# Substitutions in a nanobody designed against a Pseudomonas transcription regulator

The target was the anaerobic nitric oxide reductase transcription regulator from Pseudomonas.

Target sequence: MPSSTSDGVGSPQTNLGLREAVDAYQKQLIQSALERHQYRWADVARALGLDRANLNRLARRLGVK

Starting nanobody, numbered sequentially rather than by an antibody scheme: QLQLQESGPGLVKPSETLSLTCTVSGGSVSSVGYAWGWIRQPPGKGLEWIGHILGAKIILYNPSLENRVTISVDTSKNQFSLKLSSVTAADTAVYYCARRRVLLLGELSFDYRGQGTLVTVSS

Here is the predicted structure of the unmutated complex.
């Protein structure tokens, strides 16, 4: 009995939605901090407790910068 | 000052569900920008992350465990929990609850961890 080739979605669609949700949450956190600190990236890094280089890399990957 | 404390049974029978609770004091499980989760260390082995819940809604599980694990949060009690079903002797480990920064998930780090509780899976 060849099993159904159900296109039921599984992990791939769930994984894509989960990655998007995580990215959106991270982007929102950074954007919120930018607004609070007048877009001064040094202040944002300090407020978020991040190394500035790591913040910059993450912000570029998320399309915030 | 933030403290995390694990609680739950130290002995669980094979095929049953391991259930632990982490009680948070000196901070809130609802704090923005933090993930709360579980790590374990089997005897003689390294630490293995189990999963984390972000923003009380987004759950990231270790793929090797995801079909047996559930992590949940109870904000009214300032607690989060782990259930691991269908346990075997391989699940014997010291279990730790931990907090991580959501913006540091790619660095495999945590900033606070509980003291740990040994859970033994045995008949």

All structures and binding outcomes reported here were computed predictions, and none was measured.

## Gly33Ser, Leu103Asn and Glu107His

The mutant combining Gly33Ser in the binder's CDR1 loop with Leu103Asn and Glu107His in CDR3 scored below the starting design, which remained the reference. Neither protein could be placed reliably on the target, so no contact explained the difference.

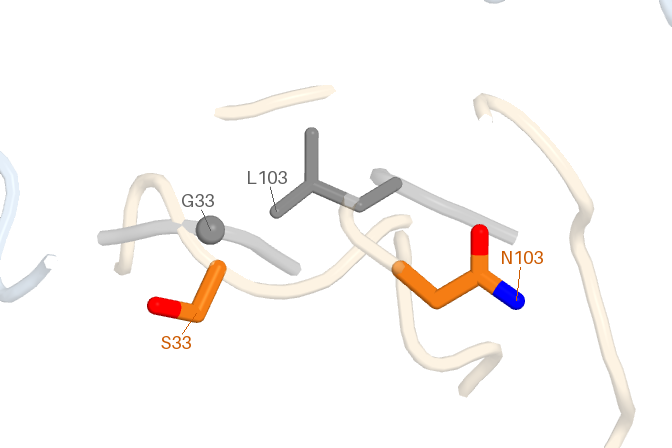
Leu103Asn and Gly33Ser, with old side chains in gray and new ones in orange; target residues, blue elsewhere, are too distant to be drawn. Each close-up shows one of several predicted models, with close polar atoms joined by dashes; the description keeps to bonds found in a majority of the models.

## Gly55Pro, Leu103Phe and Leu104Asp

Gly55Pro in CDR2, together with Leu103Phe and Leu104Asp in CDR3, was predicted to be deleterious. The set restricted the backbone of one loop and gave the other an aromatic ring and a negative charge. The binding mode remained uncertain, and no single substitution could be blamed.

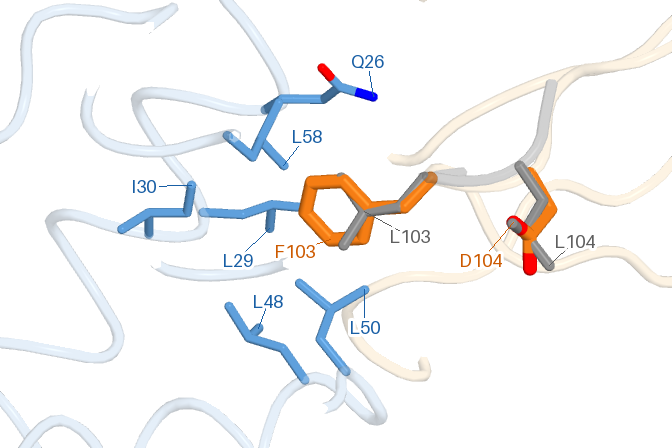
Leu103Phe and Leu104Asp, with target Gln26, Leu29, Ile30, Leu48, Leu50 and Leu58.

## Gly33Tyr and Leu103Arg

With Gly33Tyr and Leu103Arg, the nanobody again scored below the reference. A bulky ring in CDR1 and a positive charge in CDR3 produced no dependable model of the complex, leaving the cause unresolved.

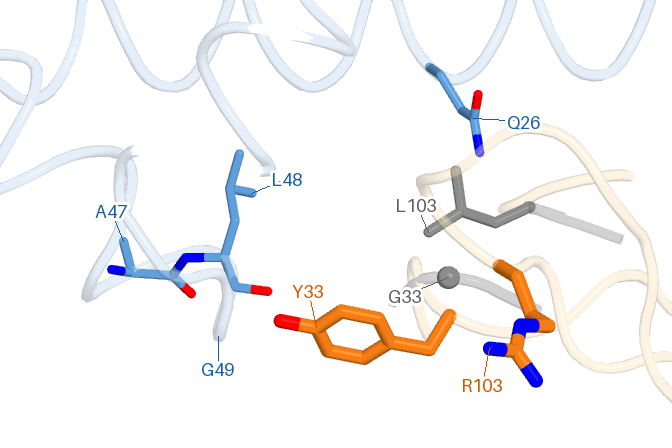
Leu103Arg and Gly33Tyr, with target Gln26, Ala47, Leu48 and Gly49.

## Leu60Trp, Arg101Leu and Leu104Met

Combining Leu60Trp in CDR2 with Arg101Leu and Leu104Met in CDR3 was predicted to be deleterious. This mutant gained a large ring and lost a positive charge, but its position on the target was too uncertain to interpret.

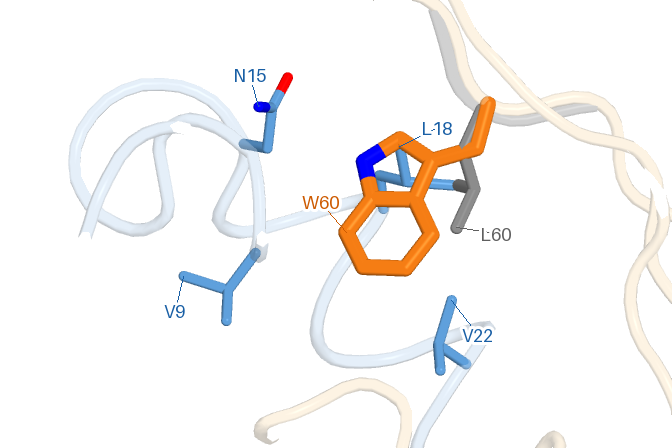
Leu60Trp, with target Val9, Asn15, Leu18 and Val22.

## Val32Glu, Gly33Leu and Leu103Phe

Val32Glu and Gly33Leu in CDR1, made with Leu103Phe in CDR3, were predicted to be beneficial, and the mutant became the reference. A defined binding mode now emerged. Binder Phe103 lay against target Gln26, Leu29, Ile30, Leu48, Leu50 and Leu58, a largely aliphatic, mostly helical pocket well suited to a nonpolar ring. Binder Leu33 also packed against target Leu48. Binder Glu32 made a backbone hydrogen bond to target Tyr25, rested on Leu29 and formed a salt bridge with Arg36.

The gain belonged to the three substitutions jointly. Phe103 had already appeared in a lower-scoring mutant, which suggested that it either needed the CDR1 changes or had been hindered by its earlier companions.

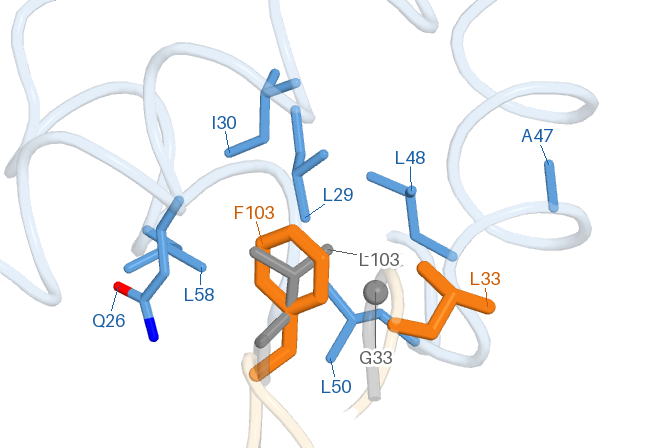
Leu103Phe and Gly33Leu, with target Gln26, Leu29, Ile30, Ala47, Leu48, Leu50 and Leu58.

## Val102Ile and Phe103Gln

The CDR3 pair Val102Ile and Phe103Gln scored far below the reference. Binder Val102 had packed against target Tyr25 and made a backbone hydrogen bond to Gln26, while Phe103 occupied the pocket. The mutant could no longer be positioned with confidence. A polar amide was probably a poor replacement for the ring among these leucines, although the larger isoleucine may have contributed.

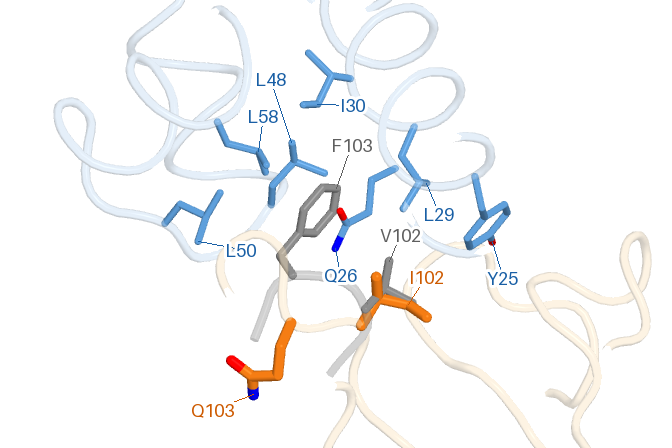
Phe103Gln and Val102Ile, with target Tyr25, Gln26, Leu29, Ile30, Leu48, Leu50 and Leu58.

## Glu32Ile, Leu54Asp and Leu108Asn

Glu32Ile, Leu54Asp and Leu108Asn, one in each CDR, were together predicted to be strongly deleterious, and the defined binding mode disappeared. Isoleucine could not reproduce the salt bridge from binder Glu32 to target Arg36, and aspartate put a charge where binder Leu54 had lain against target Tyr25. Either change was a plausible cause. Binder Leu108 had made no persistent contact and was a less likely one.

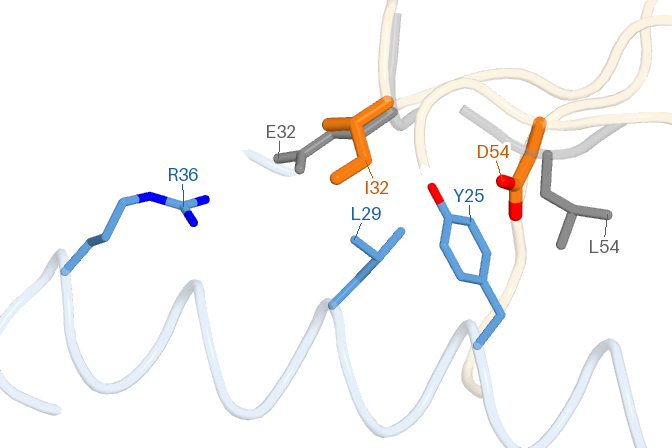
Glu32Ile and Leu54Asp overlaid on the reference complex, with target Tyr25, Leu29 and Arg36.

## Phe103Tyr

Phe103Tyr alone scored far below the reference. One added hydroxyl on the binder ring that had filled the pocket was enough to leave the complex without a reliable arrangement. The likeliest inference was that this group would have to shed its water among aliphatic side chains without gaining a hydrogen-bond partner, or would not fit at the tip of the ring.

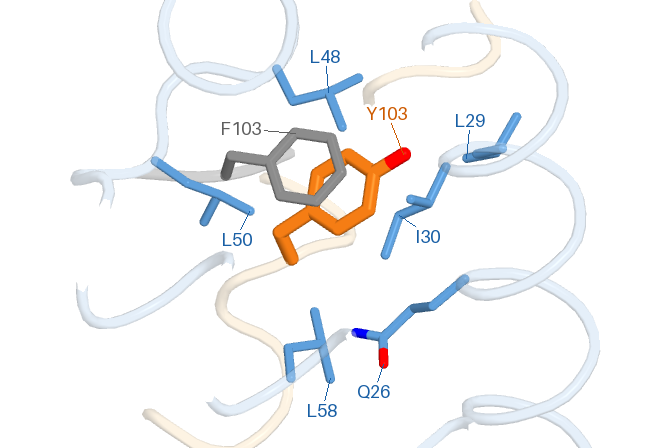
Phe103Tyr, with target Gln26, Leu29, Ile30, Leu48, Leu50 and Leu58.

## Leu54Lys and Val102Met

Leu54Lys in CDR2 with Val102Met in CDR3 was also predicted to be strongly deleterious. Both original binder residues had packed against target Tyr25, and the mutant had no well-defined placement. That ring may favor compact nonpolar neighbors over long or charged ones, but the two effects were not separated.

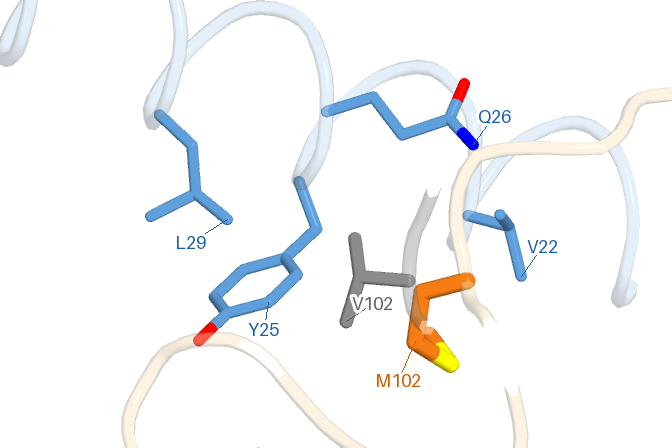
Val102Met overlaid on the reference complex, with target Val22, Tyr25, Gln26 and Leu29.

## Arg100Ser

The single CDR3 substitution Arg100Ser scored above the reference and was carried forward. The arginine had only grazed target Val22, the serine made no lasting contact, and the binder shifted on the target. Removing a long, charged side chain near a hydrophobic surface may have let the rest of the interface settle, although no new contact demonstrated this.

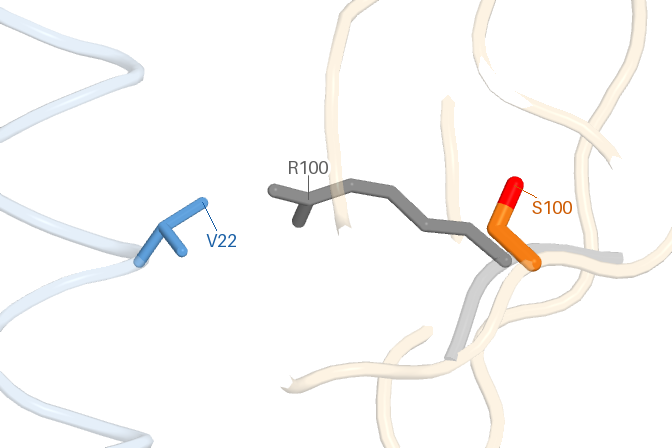
Arg100Ser, with target Val22.

## Gly55Pro

Gly55Pro in CDR2 was predicted to be deleterious. Binder Gly55 had brushed target Tyr25, whereas the proline packed against it, so closer contact did not bring a better prediction. Proline permits few backbone conformations, and the loop may have needed the freedom of glycine more than the added packing.

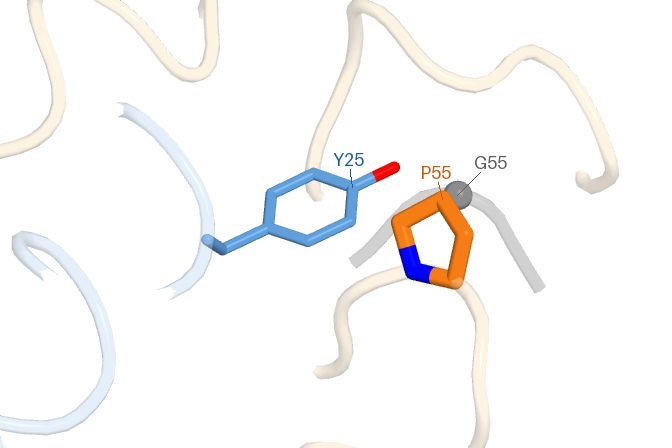
Gly55Pro, with target Tyr25.

## Ser31Asp, Glu107Pro and Leu108Asn

The mutant carrying Ser31Asp in CDR1 and Glu107Pro and Leu108Asn in CDR3 scored above the reference and replaced it. None of the new residues touched the target consistently. The binder moved, the packing of its Glu107 against target Leu18 was lost, and its Glu32 no longer formed the salt bridge with target Arg36.

The contacts therefore did not explain the gain, which may have reflected loop conformation. The result did suggest that the salt bridge was dispensable, and it showed that Asn108 was tolerated in this setting.

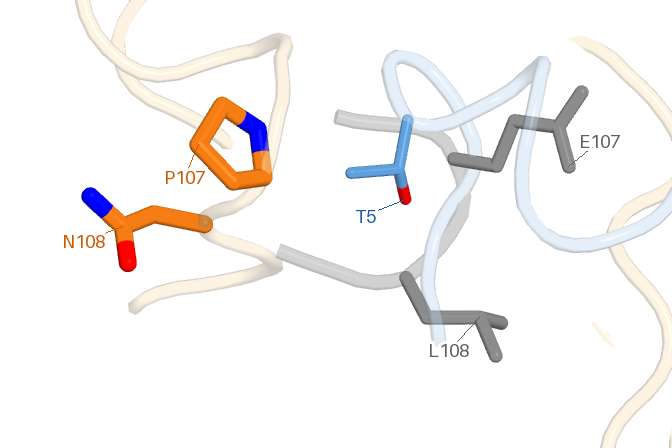
Glu107Pro and Leu108Asn, with the earlier binder overlaid on the new complex and target Thr5 drawn.

## Gly55Pro alongside Asp31, Pro107 and Asn108

Introduced into the updated reference, Gly55Pro again scored below it. Proline once more turned a marginal contact with target Tyr25 into packing, but this time the binder shifted and its framework residue Pro63 lost contact with target Leu18. The same outcome in two backgrounds strengthened the inference that proline constrained CDR2 unfavorably.

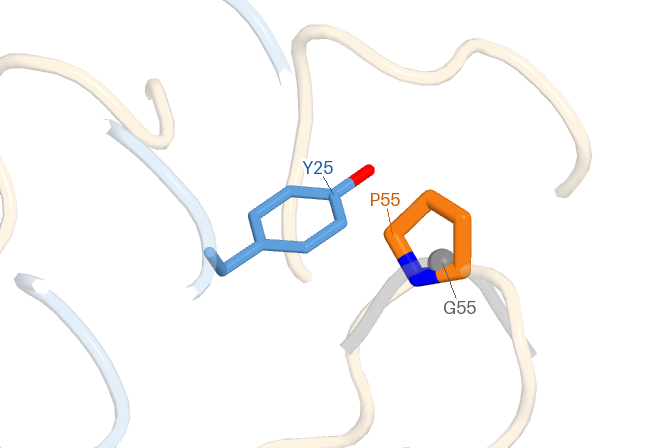
Gly55Pro beside target Tyr25.

## Arg101Asn and Gly106Ser

Arg101Asn and Gly106Ser, both in CDR3, were jointly predicted to be deleterious. Binder Arg101 had hydrogen-bonded to the backbone of Gly49 in a target loop. In the shifted complex, the shorter asparagine made only glancing contact with target Leu48. Position 106 had no stable contact before or after, so lost reach at 101 was the simpler explanation, though an effect of serine on the loop could not be excluded.

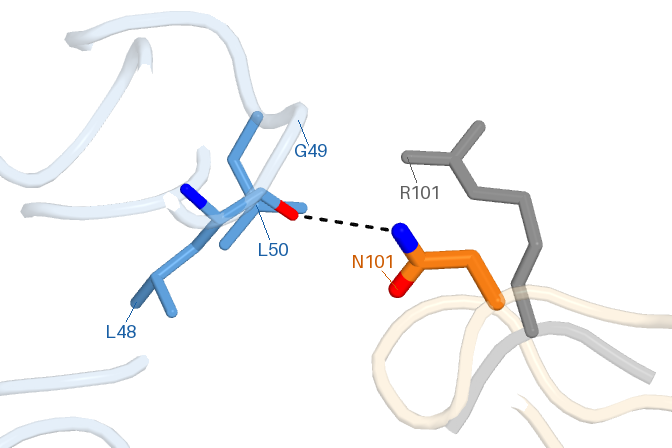
Arg101Asn, with target Leu48, Gly49 and Leu50.

## Tyr61His, Phe103Trp and Phe110Leu

Tyr61His in CDR2, with Phe103Trp and Phe110Leu in CDR3, was predicted to be neutral, and the reference was retained. Binder Trp103 contacted the same pocket residues as phenylalanine and added a hydrogen bond to the backbone of target Leu48. Meanwhile the binder shifted, and target Leu18 lost both its light contact with binder position 61 and its packing against Pro63. Neither residue at position 110 engaged the target steadily.

Gains and losses may have cancelled. The pocket evidently accepted a larger ring, which suggested that the difficulty with tyrosine lay in its hydroxyl rather than in overall bulk.

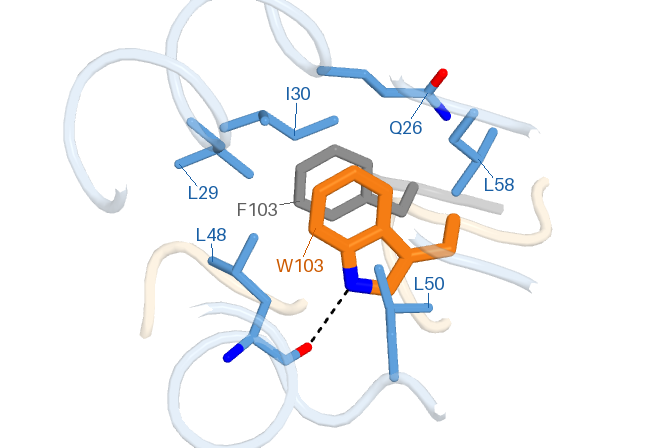
Phe103Trp, with target Gln26, Leu29, Ile30, Leu48, Leu50 and Leu58.

## Pro107Glu

The CDR3 reversion Pro107Glu scored about level with the reference and was not adopted. Although the binder moved, the restored glutamate did not recover its contact with target Leu18. Proline at this position was thus unlikely to have been the sole source of the earlier gain.

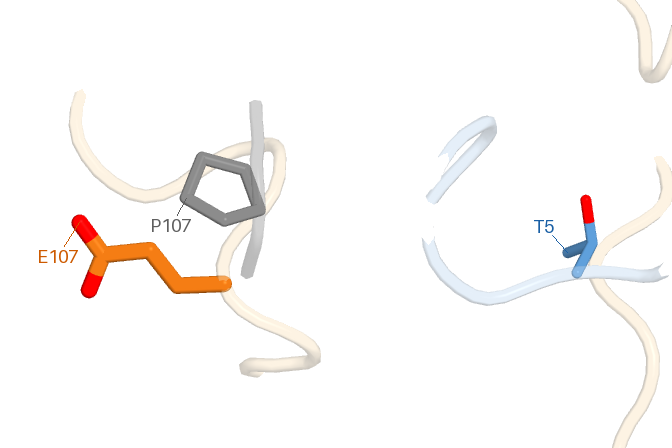
Pro107Glu, with target Thr5.

## Ile59Thr and Leu104Asp

Ile59Thr in CDR2 and Leu104Asp in CDR3 were together predicted to be beneficial, and both were kept. Neither position contacted the target persistently before or after. The binder nevertheless shifted, and its Arg101 gained a hydrogen bond to the backbone of target Leu48 while keeping the one to Gly49. The polar replacements may have acted indirectly by repositioning the loops. Leu104Asp had also occurred in an early deleterious mutant containing Gly55Pro, so its individual effect remained unknown.

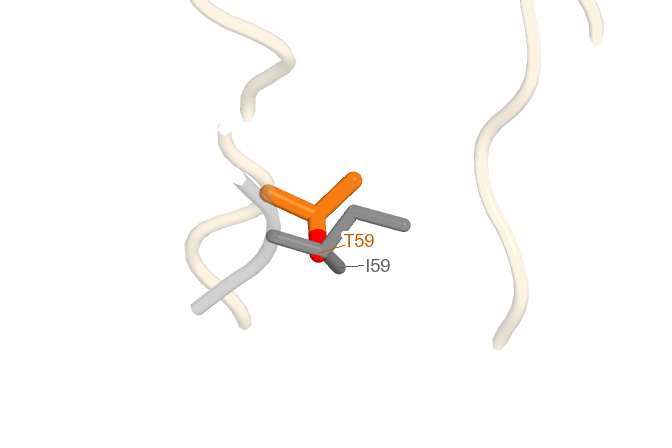
Ile59Thr, with no target residue near enough to be drawn.

## The final design

This last mutant was the best overall and scored far above the starting nanobody, although its predicted interface was only moderately confident. It carried Ser31Asp, Val32Glu, Gly33Leu, Ile59Thr, Arg100Ser, Leu103Phe, Leu104Asp, Glu107Pro and Leu108Asn.

Final sequence: QLQLQESGPGLVKPSETLSLTCTVSGGSVSDELYAWGWIRQPPGKGLEWIGHILGAKITLYNPSLENRVTISVDTSKNQFSLKLSSVTAADTAVYYCARSRVFDLGPNSFDYRGQGTLVTVSS

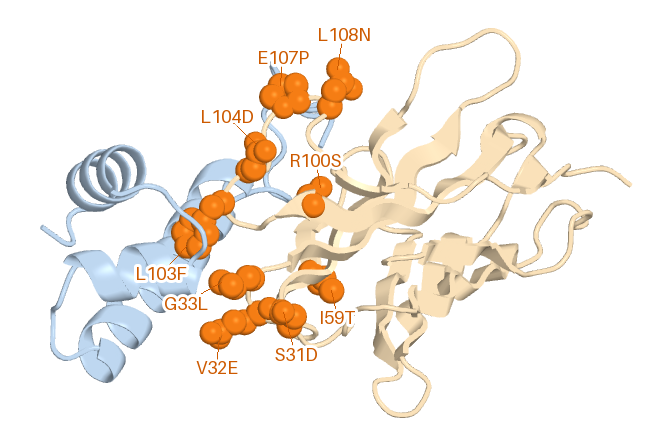
The final complex, with the target in pale blue, the binder in pale orange and side chains that differ from the start as orange spheres.

## What the predictions favored against this target

The predictions favored a hydrophobic aromatic ring at binder position 103, seated among target Gln26, Leu29, Ile30, Leu48, Leu50 and Leu58. Phenylalanine served, and tryptophan was tolerated in combination with other changes. Beside this pocket, binder Leu33 covered target Leu48, binder Glu32 engaged target Tyr25 and Leu29, and the long hydrogen-bond donor Arg101 reached the target backbone at Leu48 and Gly49.

Nonpolar side chains carried the rest of the modelled interface. Binder Leu54, Ile58 and Val102 surrounded target Tyr25, binder Leu105 met target Val22, and binder Trp49, Leu60 and Pro63 packed against target Leu18. Serine was preferred to arginine at binder position 100, and polar residues were accommodated at the noncontacting positions 31, 59, 104 and 108.

The clearest things to avoid in the binder were tyrosine at 103 and proline at 55, each tested alone. On the weaker evidence of combined substitutions, the predictions also disfavored an amide or charged side chain at 103, a charge at 54, isoleucine at 32, a larger residue at 102 and a shorter one at 101.